# Shaping a helical minibinder against ADP-ribosylation factor

The starting design was a 64-residue minibinder that laid two helices against a eukaryotic ADP-ribosylation factor, a small GTPase of membrane traffic. All complexes were modelled, and the binding outcomes were predicted from them rather than measured.

Target sequence: MGLTISKLLSGLFGKREMRILMVGLDAAGKTTILYKLKLGEIVTTIPTIGFNVETVEYKNINFTVWDVGGQDTIRPLWRHYYQNTQGIIFVIDSNDRDRINEARDELQHMLNEDELRDALLLIFANKQDLPNAMTAAEITDKLGLHSIRQRQWYIQATCATSGDGLYEGLEWLANSIKRNA

Starting design: QKITEKEFREEFERLFRKLREVTKEIEEDEDGGDDEDYERKEREAQYLVDAQFELYKRYQRSLQ

The two are predicted to dock like this:
């Protein structure tokens, strides 16, 4: 799985720097996914105001990860990281019905940013191994994904702890980036 | 050029602190500021982010 993902990403190698943002509410499984990609050493920062960023650099591709939500004083900083972003991976805890509307609101705000206008959207419906998890179809409806116009998007059911679904989601993302190049 | 974890953390925090200061100035200028001043501060913010990414690259190479 990890070796296959690195081969999948090799089609994106070149001189151009690429950024992929992976975001979502806290506890959605973003760090577990990042470790499962097996792309290199994960570097974690600890800013004094609770904007924690994890990153891994794999050749010309940067994966940058943070939690959405939280204090309004941090949100103005997020947009500075949007430049040159090729794709957004938005991670959903499929078992967290209590916060799905909060996740939808954060997603909508992010998609309205001019700097992200051309970024592809991959949704990881994570934690699908849990017996009461929302289906990908249910999450599609609750996030309003069918209302998205002028942006390519895809939703993939995942289980980060096993790695299930990660290759398929990243395959869509990598192929879509190549087609738009 | 290898750097230690301590050096990485200290420089990252310095860049982040400057980014916060510039971001606050940008927010204050949006309501009545000079367009050239606003654009200059936006370029400074982007320079600081680019510096953070270069710092990540240097630190990752130091871990090899």
């Amino acid at each position: 799985m990890g070796l296959t993902i690195s081969k999948l990403l090799s089609g994106l190698f070149g001189k151009r720097e690429m950024r992929i943002l992976m975001v979502g509410l806290d506890a959605a499984g973003k760090t577990t996914i990042l470790y499962k990609l097996k792309l290199g050493e994960i570097v974690t920062t600890i800013p004094t105001i609770g904007f924690n960023v994890e990153t891994v650099e794999y050749k010309n591709i940067n994966f940058t990860v943070w939690d959405v939500g939280g204090q309004d004083t941090i949100r103005p900083l997020w947009r500075h990281y949007y430049q040159n972003t090729q794709g957004i991976i938005f991670v959903i805890d499929s078992n967290d019905r209590d916060r799905i509307n909060e996740a939808r609101d954060e997603l909508q705000h992010m998609l309205n940013e001019d700097e992200l206008r051309d970024a592809l959207l991959l949704i990881f419906a994570n934690k699908q191994d849990l017996p009461n998890a929302m289906t990908a179809a249910e999450i599609t409806d609750k996030l309003g994904l069918h209302s998205i116009r002028q942006r390519q998007w895809y939703i993939q059911a995942t289980c980060a702890t096993s790695g299930d679904g990660l290759y398929e989601g990243l395959e869509w993302l990598a192929n879509s980036i190549k087609r738009n190049a | 050029q290898k750097i230690t974890e301590k050096e990485f953390r200290e420089e990252f925090e310095r860049l982040f602190r400057k980014l916060r200061e510039v971001t606050k100035e940008i927010e204050e200028d949006e309501d009545g500021g000079d367009d050239e001043d606003y654009e200059r501060k936006e370029r400074e913010a982007q320079y600081l982010v680019d510096a953070q990414f270069e710092l990540y690259k240097r630190y990752q190479r130091s871990l090899q």

On binder helix 1, Phe8, Phe12, Phe16 and Leu19 followed a largely nonpolar track from the target's Val43–Phe51 loop to its helical Leu77, His80 and Tyr81. Helix 2 ran back past target His80 and Tyr81, crossed the strands bearing Arg19, Thr55 and Asn62, and ended near Glu41. Each variant was made from the best design so far, termed the working design.

## The central contacts and their flanks

The p.Phe53Asn variant was predicted to bind far less avidly than the starting design. Binder Phe53 had rested against target Arg19 and Asn62, whereas with asparagine the binder could not be placed reliably. A small polar amide probably could not cover the strand surface as the ring had.

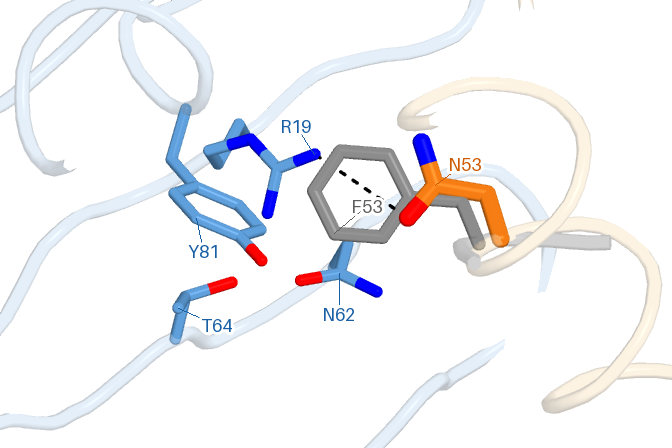
Binder p.Phe53Asn, with the old side chain in gray, the new in orange, and target Arg19, Asn62, Thr64 and Tyr81 in blue. Dashes in these pictures mark polar contacts in a single prediction; the description keeps to bonds found in a majority of the models.

With p.Phe8Tyr, binding was expected to stay level, and the mutation was not retained. The ring kept its contact with target Val43 but lost that with Thr45, apparently at little cost.

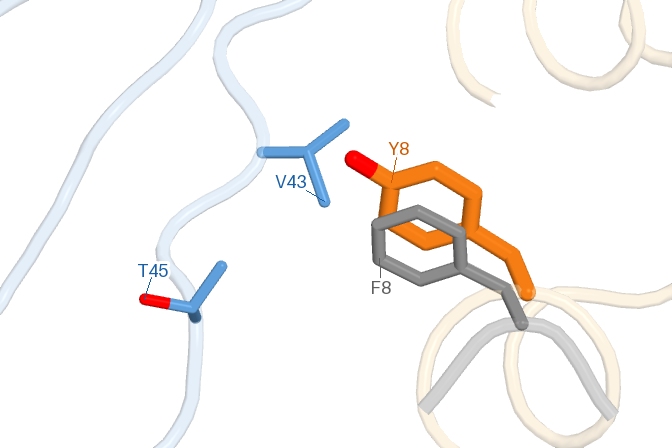
Binder p.Phe8Tyr with target Val43 and Thr45.

The predicted effect of p.Thr23Tyr was strongly unfavorable. Binder Thr23 had nestled against target Pro76 and Leu77 while hydrogen bonding to His80. The variant gave no dependable model, suggesting that this site had no room for a large ring.

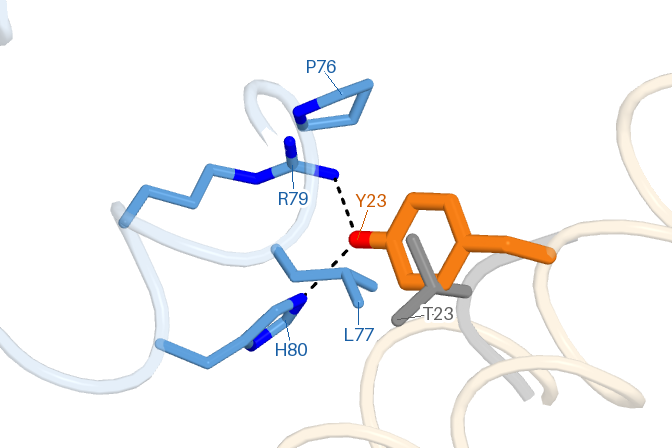
Binder p.Thr23Tyr with target Pro76, Leu77, Arg79 and His80.

The computed binding of p.Glu27Val/p.Val49Leu/p.Leu63Lys was judged far worse than that of the working design. Binder Glu27 had touched target Pro76, Val49 had met target His80 and Tyr81, and Leu63 had lain against target Glu41. Leucine may have crowded position 49, but the complex was too uncertain to single out any mutation.

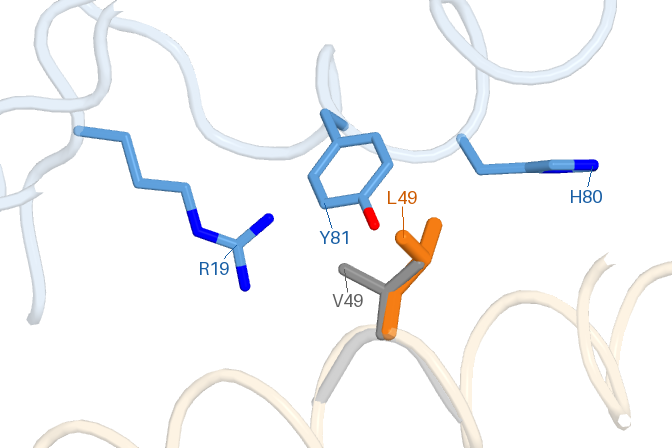
Binder p.Val49Leu, overlaid on the earlier design's pose, with target Arg19, His80 and Tyr81.

The p.Arg20Tyr/p.Phe53Tyr variant was predicted to bind more avidly and became the working design. Binder Tyr20 contacted target Ile49 and Leu77, as arginine had, offering these nonpolar residues an uncharged ring. Binder Tyr53 preserved the packing against target Arg19 and Asn62 and added a hydrogen bond to Thr64. Elsewhere, binder Glu13 bonded to the backbone of target Thr48, and binder Phe16 reached target Ile49. Either mutation, or both, could have supplied the gain.

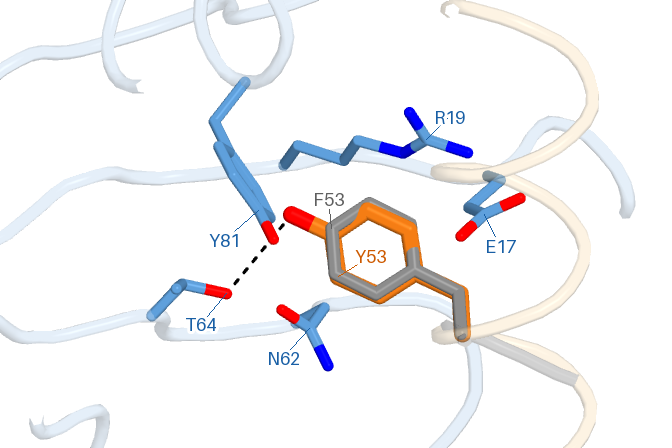
Binder p.Phe53Tyr with target Glu17, Arg19, Asn62, Thr64 and Tyr81.

With p.Thr23Phe/p.Gln52Met, binding was expected to fall steeply. The mutations removed the groups that had hydrogen bonded to target His80 and Tyr81, respectively, and no credible arrangement emerged. This again suggested that an aromatic ring fitted binder position 23 poorly, although the loss of Gln52 may also have mattered.

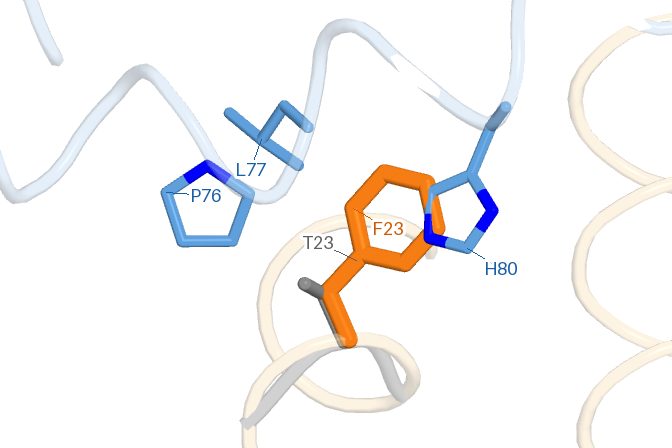
Binder p.Thr23Phe, overlaid on the earlier design's pose, with target Pro76, Leu77 and His80.

The modelled effect of p.Val49Gln on binding was highly unfavorable. Valine had sat against the rings of target His80 and Tyr81, while glutamine left the binder's placement unresolved. As the earlier variant containing leucine here had also fared badly, the site probably preferred a compact nonpolar side chain.

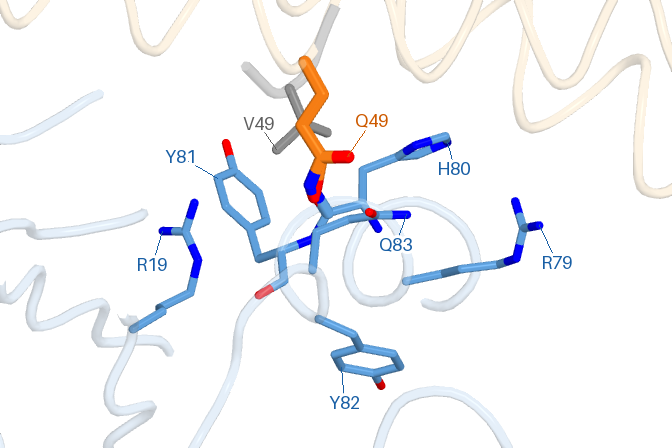
Binder p.Val49Gln with target residues including Arg19, His80 and Tyr81.

## Helix 2 along the strands and the acidic edge

Compared with the working design, p.Tyr53Arg/p.Lys57Glu was judged far worse in predicted binding. Binder Tyr53 had engaged target Arg19, Asn62 and Thr64, and binder Lys57 had touched target Glu57. No trustworthy pose was found, but charge repulsion was plausible, since the mutations would place arginine near target Arg19 and glutamate near target Glu57.

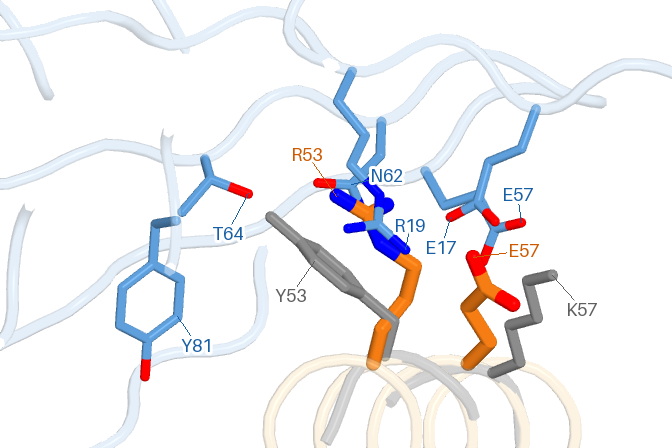
Binder p.Tyr53Arg/p.Lys57Glu, overlaid on the earlier design's pose, with target residues including Arg19, Glu57, Asn62 and Thr64.

The p.Leu63Lys variant was predicted to bind about as well as the working design and was set aside. Lysine kept the contact with target Glu41 and added a salt bridge, perhaps too exposed to water to contribute much. This tolerance pointed to binder positions 27 or 49 as the likelier cause of the earlier triple variant's decline.

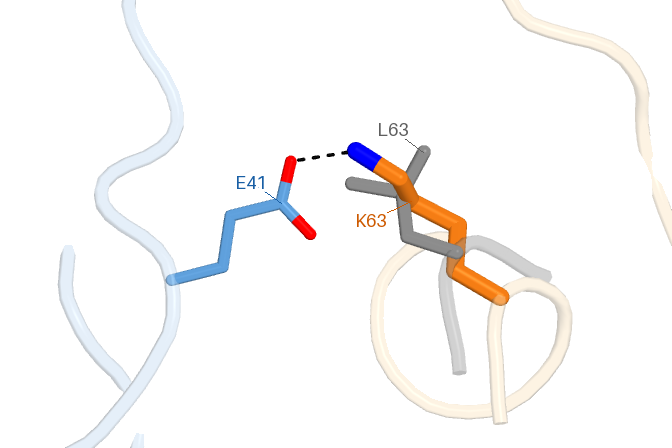
Binder p.Leu63Lys with target Glu41.

With p.Lys57Arg, binding was expected to hold steady, so lysine stayed. Lysine had simply touched target Glu57, whereas arginine also formed salt bridges with Glu17 and Glu57. Once more, extra charge pairs brought no evident advantage.

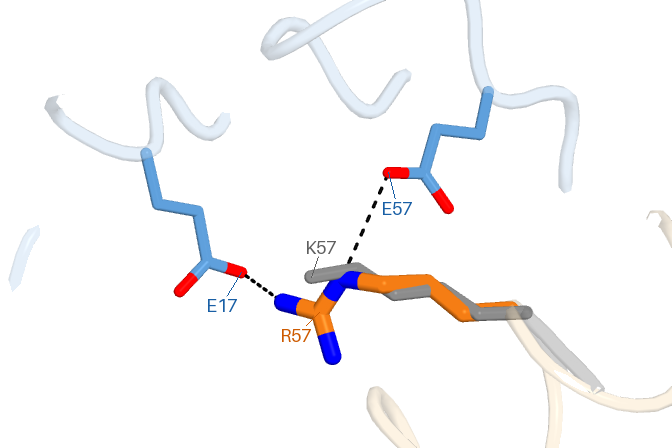
Binder p.Lys57Arg with target Glu17 and Glu57.

The computed effect of p.Tyr38Phe/p.Asp50Tyr/p.Tyr59Gly was neutral, and none of these mutations was kept. Binder position 38 lost a glancing contact with target Arg79, position 50 exchanged its salt bridge to target Arg19 for a light touch on Arg19 and Asn84, and position 59 now only grazed target Val43. Other contacts rearranged, and gains such as a hydrogen bond from binder Tyr56 to the backbone of target Val53 may have offset the losses.

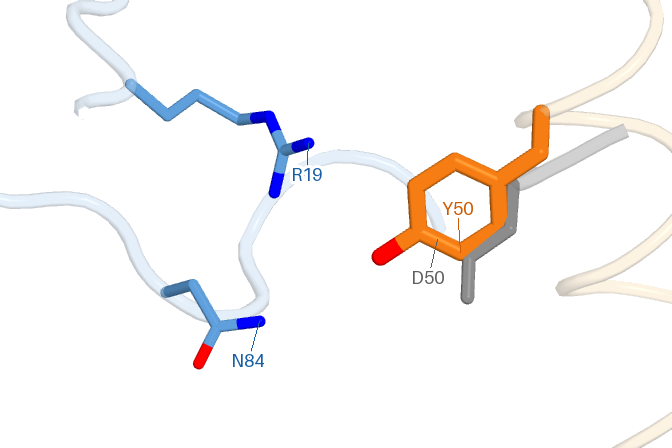
Binder p.Asp50Tyr with target Arg19 and Asn84.

The predicted binding of p.Tyr56Thr was judged better, and the mutation joined Tyr20 and Tyr53 in the working design. The tyrosine at position 56 had contacted target Val43, Thr45 and Thr55, with a hydrogen bond to Thr45; threonine touched only Thr55. Binder Lys57 gained a hydrogen bond to target Asn60, while some other contacts with the target loop disappeared. These changes did not readily explain the improvement, although a smaller residue may have let the helix settle more easily.

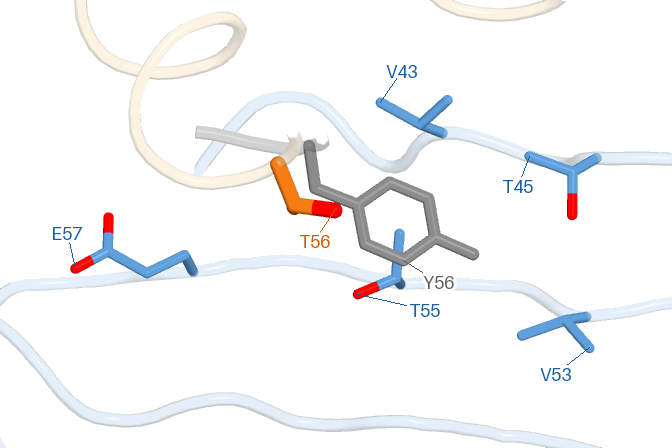
Binder p.Tyr56Thr with target Val43, Thr45, Val53, Thr55 and Glu57.

## Helix 1 and the target's long loop

The p.Phe12Tyr/p.Gln46Asn variant was predicted to bind about as avidly as the working design and was not adopted. The pose shifted, and the ring at binder position 12 moved from target Thr45 to Thr48, forming hydrogen bonds with Thr55 and the backbone of Val53. The shorter binder Asn46 lost glutamine's bond to the backbone of target His80 and scarcely reached Gln83, so gains and losses may have cancelled.

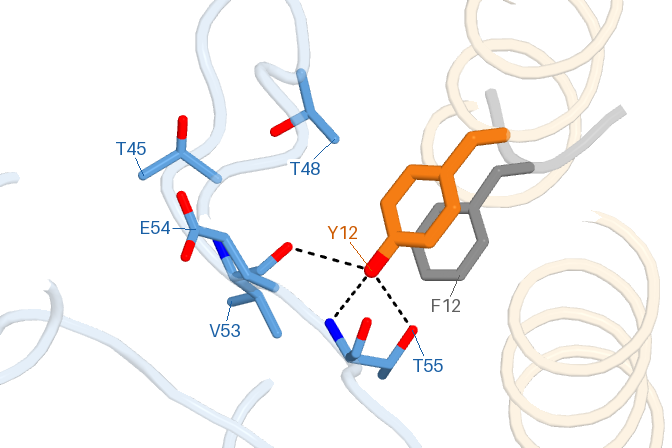
Binder p.Phe12Tyr with target Thr45, Thr48, Val53, Glu54 and Thr55.

With p.Glu5Arg/p.Glu13Gln/p.Gln60Ser, binding was expected to remain level, leaving the working design unchanged. Binder Glu5 had lacked a steady partner, whereas arginine formed a salt bridge with target Glu41 and bonded to the backbone of Ile42. The other mutations largely exchanged hydrogen bonds: position 13 switched from the backbone of target Thr48 to that of Ile46, and position 60 from target Glu41 to Glu57.

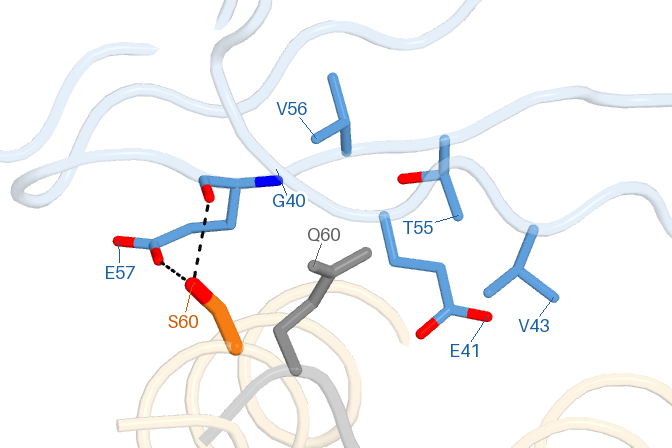
Binder p.Gln60Ser with target residues including Glu41, Val56 and Glu57.

The predicted effect of p.Glu5Arg/p.Phe8Tyr/p.Phe16Leu was favorable, and all three mutations were carried forward. Binder Arg5 again engaged target Glu41 and Ile42, and it joined Tyr8 against target Val43. Binder Leu16 kept phenylalanine's contacts with target Pro47 and Phe51 but traded Tyr81 for Ile49 and Val53, suggesting that a branched side chain suited this nonpolar patch. Arg5 and Tyr8 had each appeared in neutral variants, which made Leu16 a plausible contributor, but it was never tested alone.

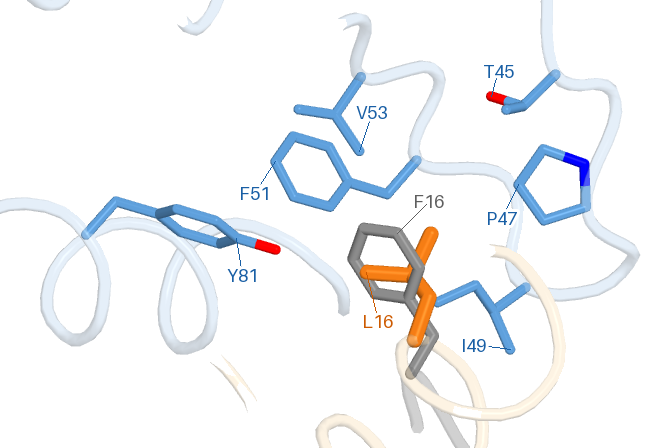
Binder p.Phe16Leu with target Thr45, Pro47, Ile49, Phe51, Val53 and Tyr81.

## The interface as a whole

The best design overall carried p.Glu5Arg/p.Phe8Tyr/p.Phe16Leu/p.Arg20Tyr/p.Phe53Tyr/p.Tyr56Thr. Its interface was modelled with confidence, and its predicted binding was far better than that of the starting design.

Final design: QKITRKEYREEFERLLRKLYEVTKEIEEDEDGGDDEDYERKEREAQYLVDAQYELTKRYQRSLQ

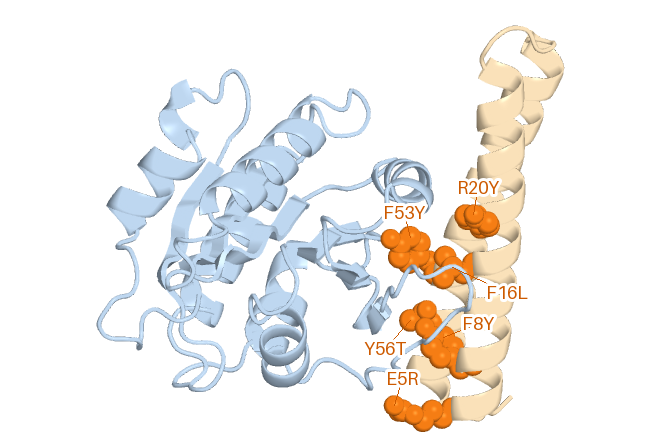
The final complex, with the target in pale blue, the binder in pale orange, and side chains that differ from the start as orange spheres.

The predictions favored a closely fitted core, with binder Thr23 and Val49 presenting small side chains to the target's helical surface around His80, and an aromatic ring at position 53 covering target Arg19 and Asn62. Tyrosine there also reached target Thr64. At binder position 56, threonine was preferred to tyrosine. Leu16 and Tyr20 against the nonpolar patch around target Ile49, like Arg5 and Tyr8 near target Val43, were favored only as parts of combinations.

The predictions disfavored variants with large rings at binder position 23, longer side chains at 49, or asparagine or arginine at 53. Added salt bridges at positions 57 and 63 made little difference, suggesting that this target rewarded side chains of suitable size and shape in the core more than additional contacts at the rim.